# Mutating a minibinder against a Bacteroidota cAMP-binding domain

The target is a Bacteroidota cAMP-binding domain, of the kind found in CRP or the regulatory subunits of cAMP-dependent protein kinases.

Target sequence: MTESLSKSLAFGGVLNAAEISKVADAFVLRQLKAGDHFIEQYQRSAEMAFIDEGVARVYISGDDLREATMHFLRVNQFAMDIPSFYEDLPATVSIQAVTNMKILVINRTTWHDLCDRVPKLFMLAKMIGEVTFLNKIKDADYLRFGTAKEKYAEFVRRYPDLALSVPLQYIASYLQITPQSLSRLRKRG

Starting binder, the first reference: MTVQEKFEYYKKKYQKASKEVEKAIKNGEDPTPSQLRSLVKYSALYDYWGYMVYLYENNIGKR

All structures and outcomes here are computed, and none has been tested experimentally.

## Mutant 1

Q: Binder Lys41 rests on target Tyr86 and Glu87, while binder Tyr48 contacts target Ile82 and Pro83 and hydrogen-bonds to Thr92. Are Lys41→Asp and Tyr48→Val together expected to increase affinity?

A: No; a large decrease is expected, and no reliable binding arrangement emerges. Aspartate may repel Glu87, and valine's side chain cannot hydrogen-bond, but either mutation could be responsible.

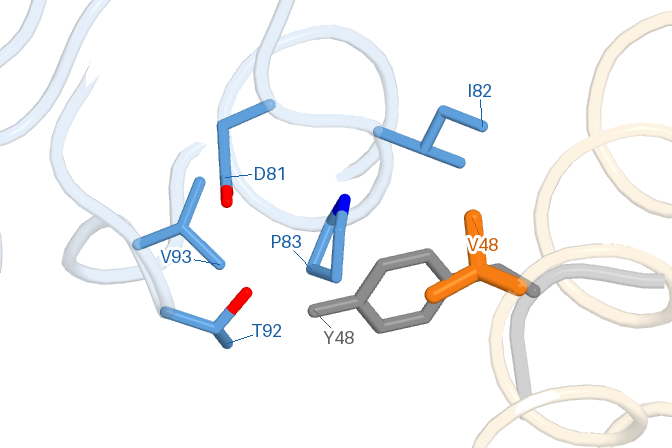
Tyr48→Val on the reference's pose, with the old side chain gray, the new orange, and target residues including Ile82, Pro83 and Thr92 blue. Only one of the repeated predictions is pictured each time, with dashes for its possible hydrogen bonds; the description keeps to bonds found in a majority of the models.

## Mutant 2

Q: Binder Pro33 grazes target Asp116 and Phe122; binder Arg37 salt-bridges the former and touches the latter. Would Pro33→Arg with Arg37→Met be a step backward?

A: Yes, predicted binding worsens. Arg33 takes over the salt bridge, and Met37 meets target His112 and Cys115. Neither touches Phe122, which may explain the loss.

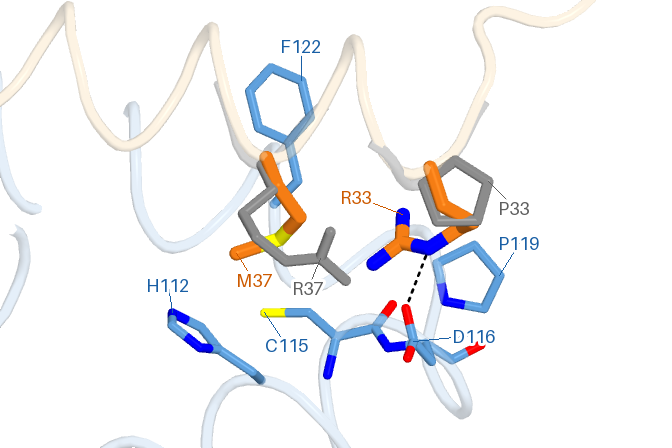
Pro33→Arg and Arg37→Met near target His112, Cys115, Asp116 and Phe122.

## Mutant 3

Q: Binder Val40 touches target Phe122, and binder Tyr51 lies against target Phe133 and Lys136. Are Val40→Leu and Tyr51→Lys tolerated together?

A: No, predicted affinity falls sharply, and the binder's placement becomes uncertain. Leucine may crowd its site, or lysine may trade useful aromatic packing for repulsion from Lys136.

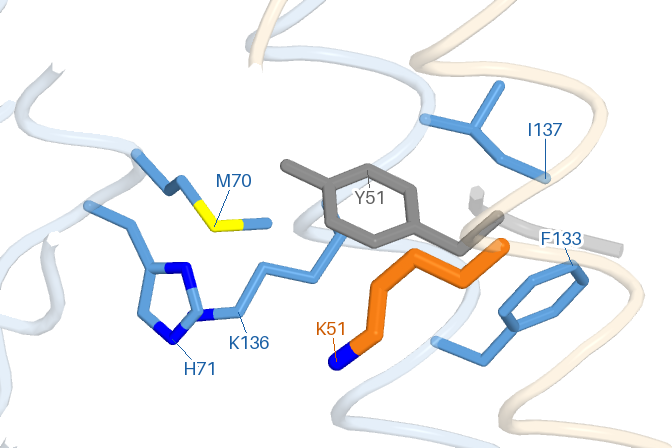
Tyr51→Lys near target Met70, Phe133 and Lys136.

## Mutant 4

Q: Binder Ser43 only brushes target Lys126. How would a version differing only by Ser43→Asn compare?

A: Predicted affinity is roughly unchanged. Asn43 skims target Lys126 and Glu130, probably too lightly to matter.

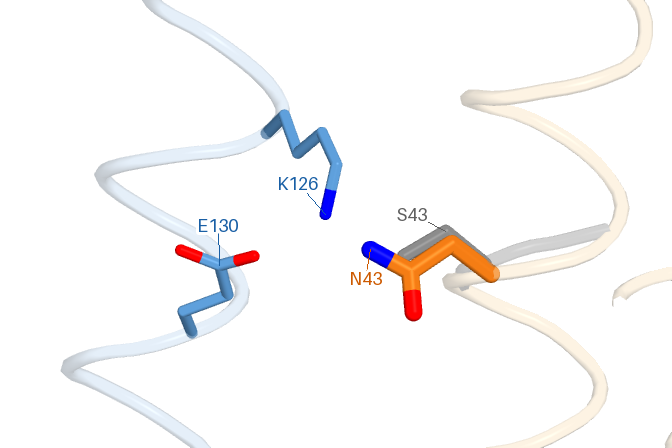
Ser43→Asn near target Lys126 and Glu130.

## Mutant 5

Q: Binder Val40 sits on target Phe122, and binder Gly61, in a loop, grazes target Ala68. Are Val40→Ile and Gly61→Lys expected to increase affinity?

A: No; a large decrease is expected. Ile40 additionally reaches target Lys126, which binder Leu39 releases, and Lys61 finds no lasting partner. Crowding at position 40 is plausible, as is the loss of glycine's flexibility.

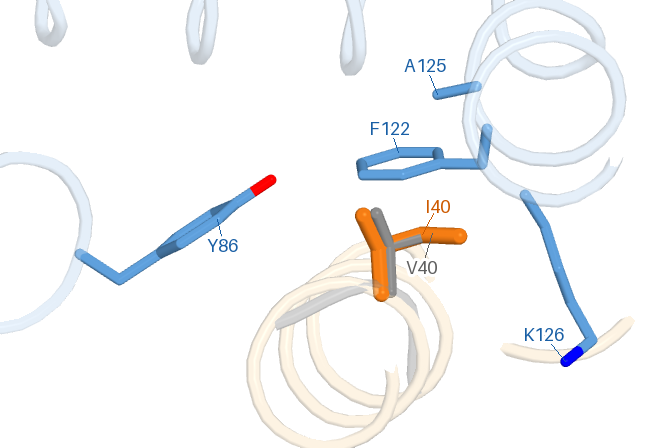
Val40→Ile near target Phe122 and Lys126.

## Mutant 6

Q: Binder Tyr48 lies on target Ile82 and Pro83 and hydrogen-bonds to Thr92. Would Tyr48→His be a step backward?

A: No, it is a predicted step forward and becomes the reference. His48 keeps all these contacts, so they do not explain the gain. A smaller ring that still hydrogen-bonds may simply fit better.

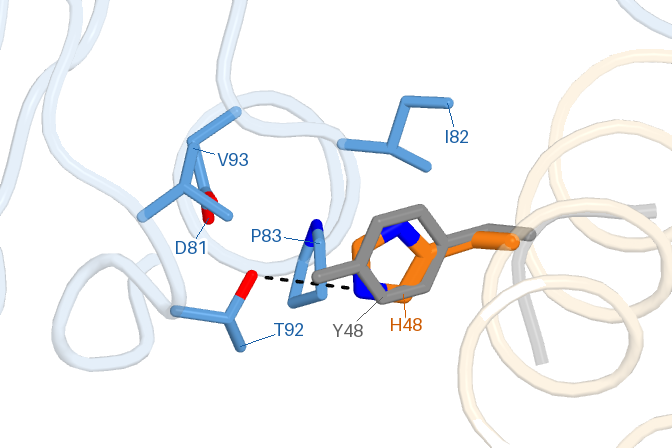
Tyr48→His near target Ile82, Pro83 and Thr92.

## Mutant 7

Q: Binder Gly50 has no steady partner, and binder Leu55 touches target Met70. Are Gly50→Ala and Leu55→Lys tolerated together?

A: Yes, predicted affinity even improves, and both join the reference. Ala50 reaches target Phe133 and may also stabilize the binder's second helix. Lys55 stays against Met70 and adds a hydrogen bond to its backbone. Either could drive the gain.

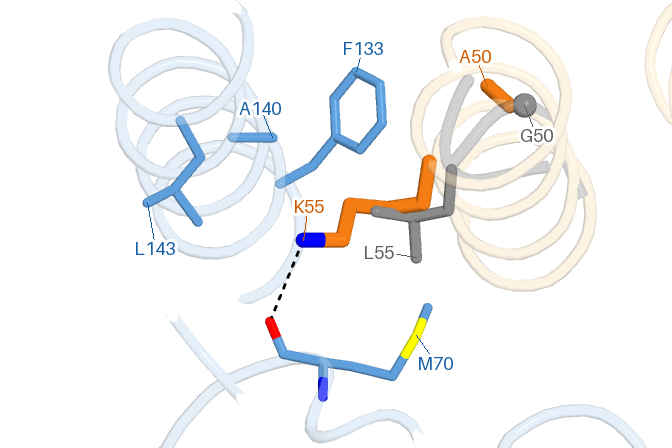
Leu55→Lys and Gly50→Ala near target Met70 and Phe133.

## Mutant 8

Q: Binder Lys55 touches target Met70 and hydrogen-bonds to its backbone. How would a version with Lys55→Tyr compare?

A: Modelled affinity is comparable, and the reference stays. Tyr55 lies against target Ile60 and Met70, perhaps offsetting the hydrogen bonds lost here and at binder Tyr51.

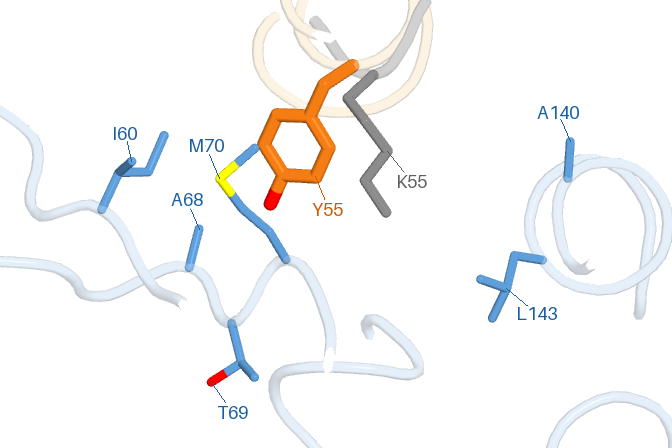
Lys55→Tyr near target Ile60 and Met70.

## Mutant 9

Q: Binder Asp47 touches target Phe133, binder Lys55 holds target Met70, binder Asn59 grazes target Gln176, and binder Ile60 has no regular partner. Are Asp47→Asn, Lys55→Tyr, Asn59→Ile and Ile60→Leu expected to increase affinity?

A: Yes, an increase is expected, and all four enter the reference. Asn47 and Tyr55 keep the same neighbors. Ile59 meets target Leu143 and hydrogen-bonds through its backbone to Gln176, while Leu60 reaches target Leu65. Since Lys55→Tyr alone is neutral, the added hydrophobic contacts or the removal of Asp47's charge are likelier causes.

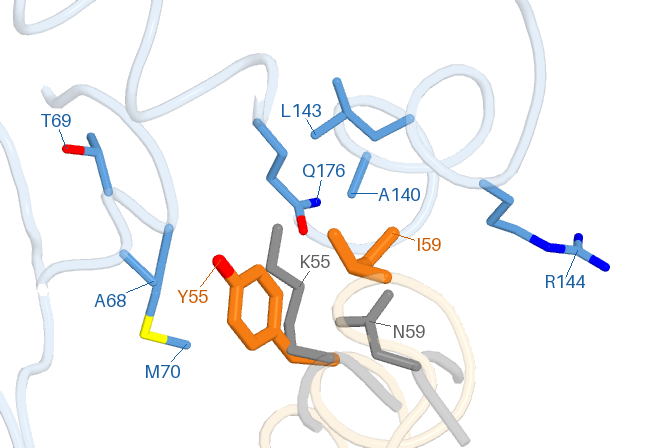
Lys55→Tyr and Asn59→Ile near target Met70, Leu143 and Gln176.

## Mutant 10

Q: Binder Val40 still leans on target Phe122. Would Val40→Ala be a step backward?

A: No, the prediction is more like standing still, so valine remains. Alanine also touches Phe122, suggesting that a small side chain suffices.

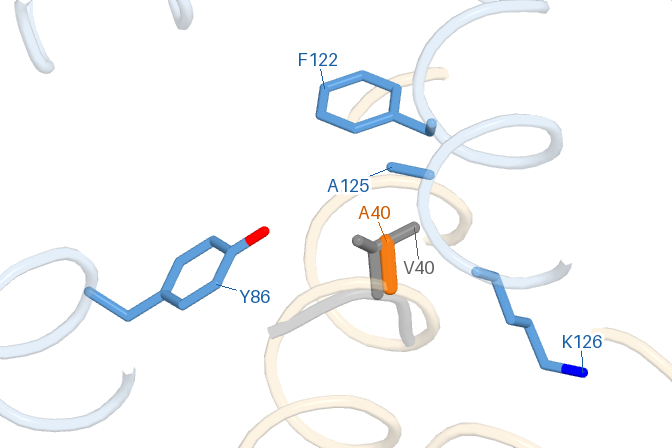
Val40→Ala near target Phe122 and Lys126.

## Mutant 11

Q: Binder Val3, in the first helix, makes no stable target contact. Is Val3→Ala tolerated?

A: Yes, with predicted affinity unchanged. Ala3 also stays clear of the target, the likely reason. The reference stands.

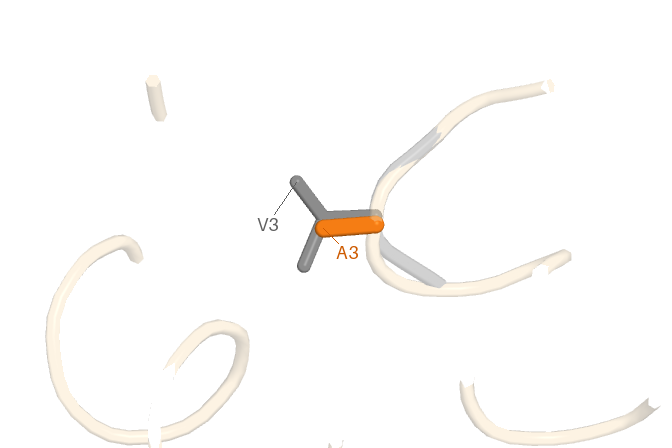
Val3→Ala, with no target residue close enough to draw.

## Mutant 12

Q: Binder Arg37 contacts target Asp116 and Phe122, binder Val40 touches Phe122, binder Ala44 meets target Ile82 and Tyr86, and binder Tyr51 spans target Met70, Phe133, Lys136 and Ile137. How would a version with Arg37→Asn, Val40→Tyr, Ala44→Trp and Tyr51→Gln compare?

A: Predicted affinity is far lower. Tyr40 and Trp44 touch more of the target, but the binder shifts, Asn37 lacks the salt bridge, and Gln51 keeps only Met70. The large rings may wedge the partners out of alignment, though no single mutation can be blamed.

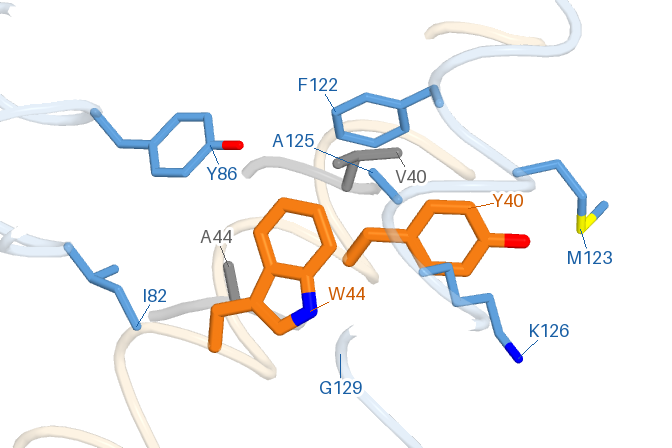
Ala44→Trp and Val40→Tyr near target Ile82, Tyr86, Phe122 and Lys126.

## Mutant 13

Q: Binder Tyr10 hydrogen-bonds to target Glu87, which binder Lys41 salt-bridges. Binder Val40 and Asn47 touch target Phe122 and Phe133, respectively. Are Tyr10→Arg, Val40→Gln, Lys41→Asn and Asn47→Ile expected to increase affinity?

A: No; a decrease is expected. Arg10 pairs with Glu87 as Asn41 lets go, Gln40 hydrogen-bonds to target Tyr86, and Ile47 additionally meets target Glu130. These contacts may not repay losing Lys41 or enlarging position 40.

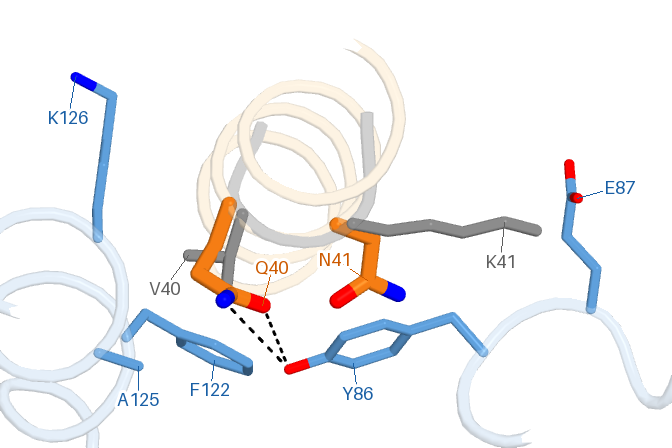
Val40→Gln and Lys41→Asn near target Tyr86, Glu87 and Phe122.

## Mutant 14

Q: Binder Leu39 lies against target Lys126. Would Leu39→Tyr be a step backward?

A: No, predicted binding holds level, and leucine stays. Tyr39 keeps the contact, suggesting that either side chain can cover the lysine's hydrocarbon stem.

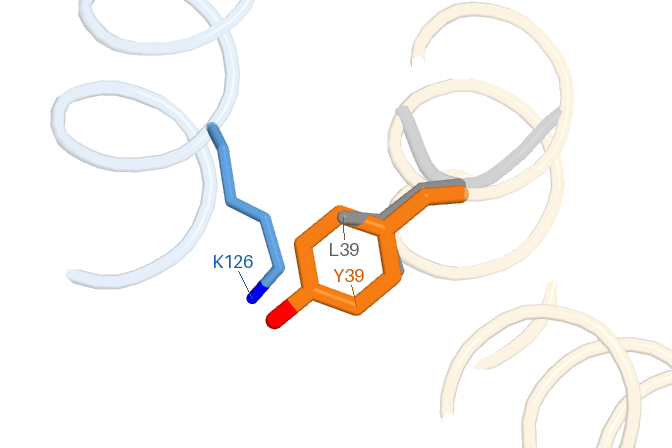
Leu39→Tyr beside target Lys126.

## Mutant 15

Q: Binder Val3 and Lys13, both in the first helix, lack steady target contacts. Are Val3→Ala and Lys13→Arg tolerated together?

A: Yes, modelled affinity is unchanged, as is the reference. Neither replacement engages the target, and position 13 keeps its positive charge.

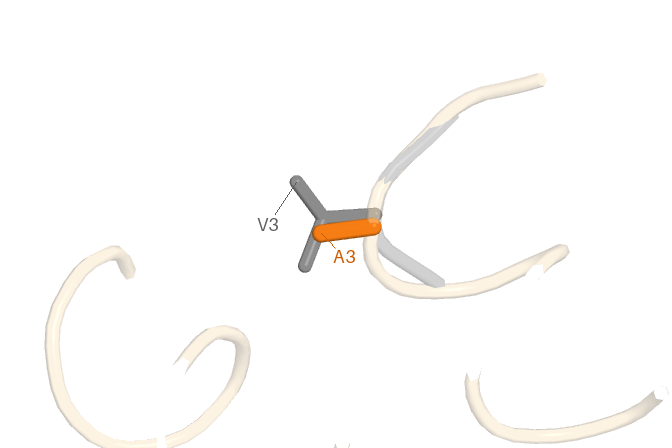
Val3→Ala, with no target residue nearby.

## Mutant 16

Q: Binder Glu29, in a loop, has no lasting partner, while binder Trp49 rests on target Pro83 and Thr92. How would a version with Glu29→Arg and Trp49→Tyr compare?

A: Predicted affinity is comparable, and neither is kept. Arg29 remains unengaged, and Tyr49 retains only Pro83, so its contact with Thr92 appears dispensable.

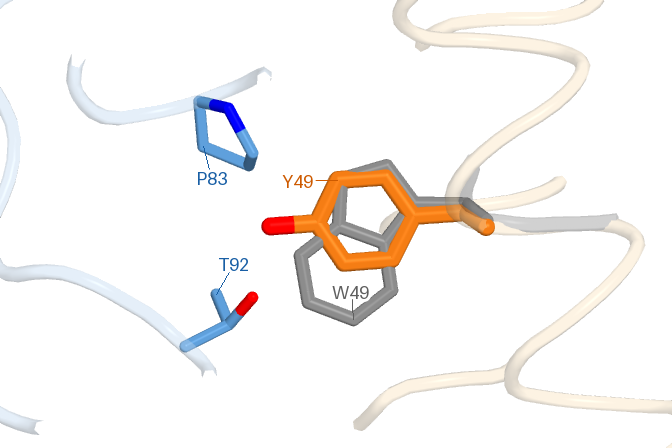
Trp49→Tyr near target Pro83 and Thr92.

## Mutant 17

Q: Binder Ser34, early in the second helix, has no consistent target contact. Is Ser34→Asp expected to increase affinity?

A: No; no change is expected, and serine stays. The new charge finds no target partner, which probably explains this.

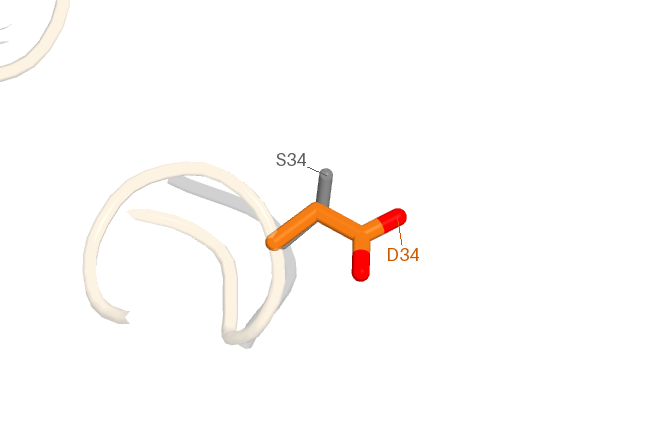
Ser34→Asp, with no target residue close enough to show.

## What the predictions favor

The best design is mutant 9, predicted to bind far better than the start. It carries Asp47→Asn, Tyr48→His, Gly50→Ala, Leu55→Tyr, Asn59→Ile and Ile60→Leu.

Final binder: MTVQEKFEYYKKKYQKASKEVEKAIKNGEDPTPSQLRSLVKYSALYNHWAYMVYYYENILGKR

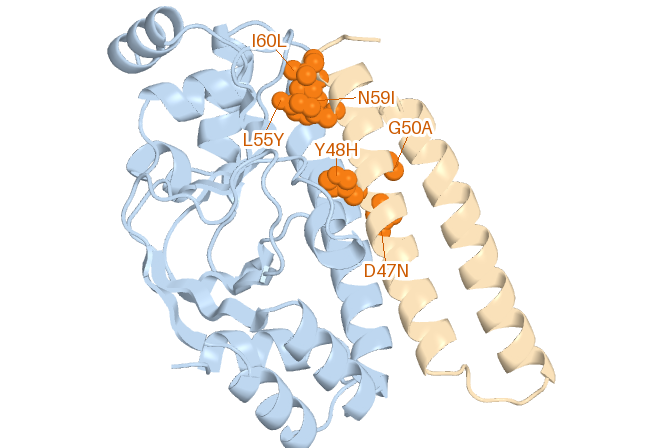
The final complex, with the target pale blue, the binder pale orange, and side chains that differ from the start as orange spheres.

The binder's second helix carries most of the interface. Around target Phe122 and Tyr86, the predictions favor small residues: valine or alanine at binder position 40, and alanine at 44. They also favor keeping binder Arg37 and Lys41 opposite target Asp116 and Glu87. Binder Leu45 and an aromatic residue at 49 cover target Pro83, and histidine at 48, hydrogen-bonded to target Thr92, is the only gain traced to one mutation.

Farther along, the favored design sets binder Asn47, Ala50 and Tyr51 against target Phe133, lysine or tyrosine at 55 against target Met70, and hydrophobic residues at 59 and 60 against target Leu143 and Leu65.

The predictions argue against enlarging positions 40 or 44, removing the positive charge at 37 or 41, and losing the ring at 48 or 51. Each warning comes from mutants with several mutations, so individual blame remains uncertain.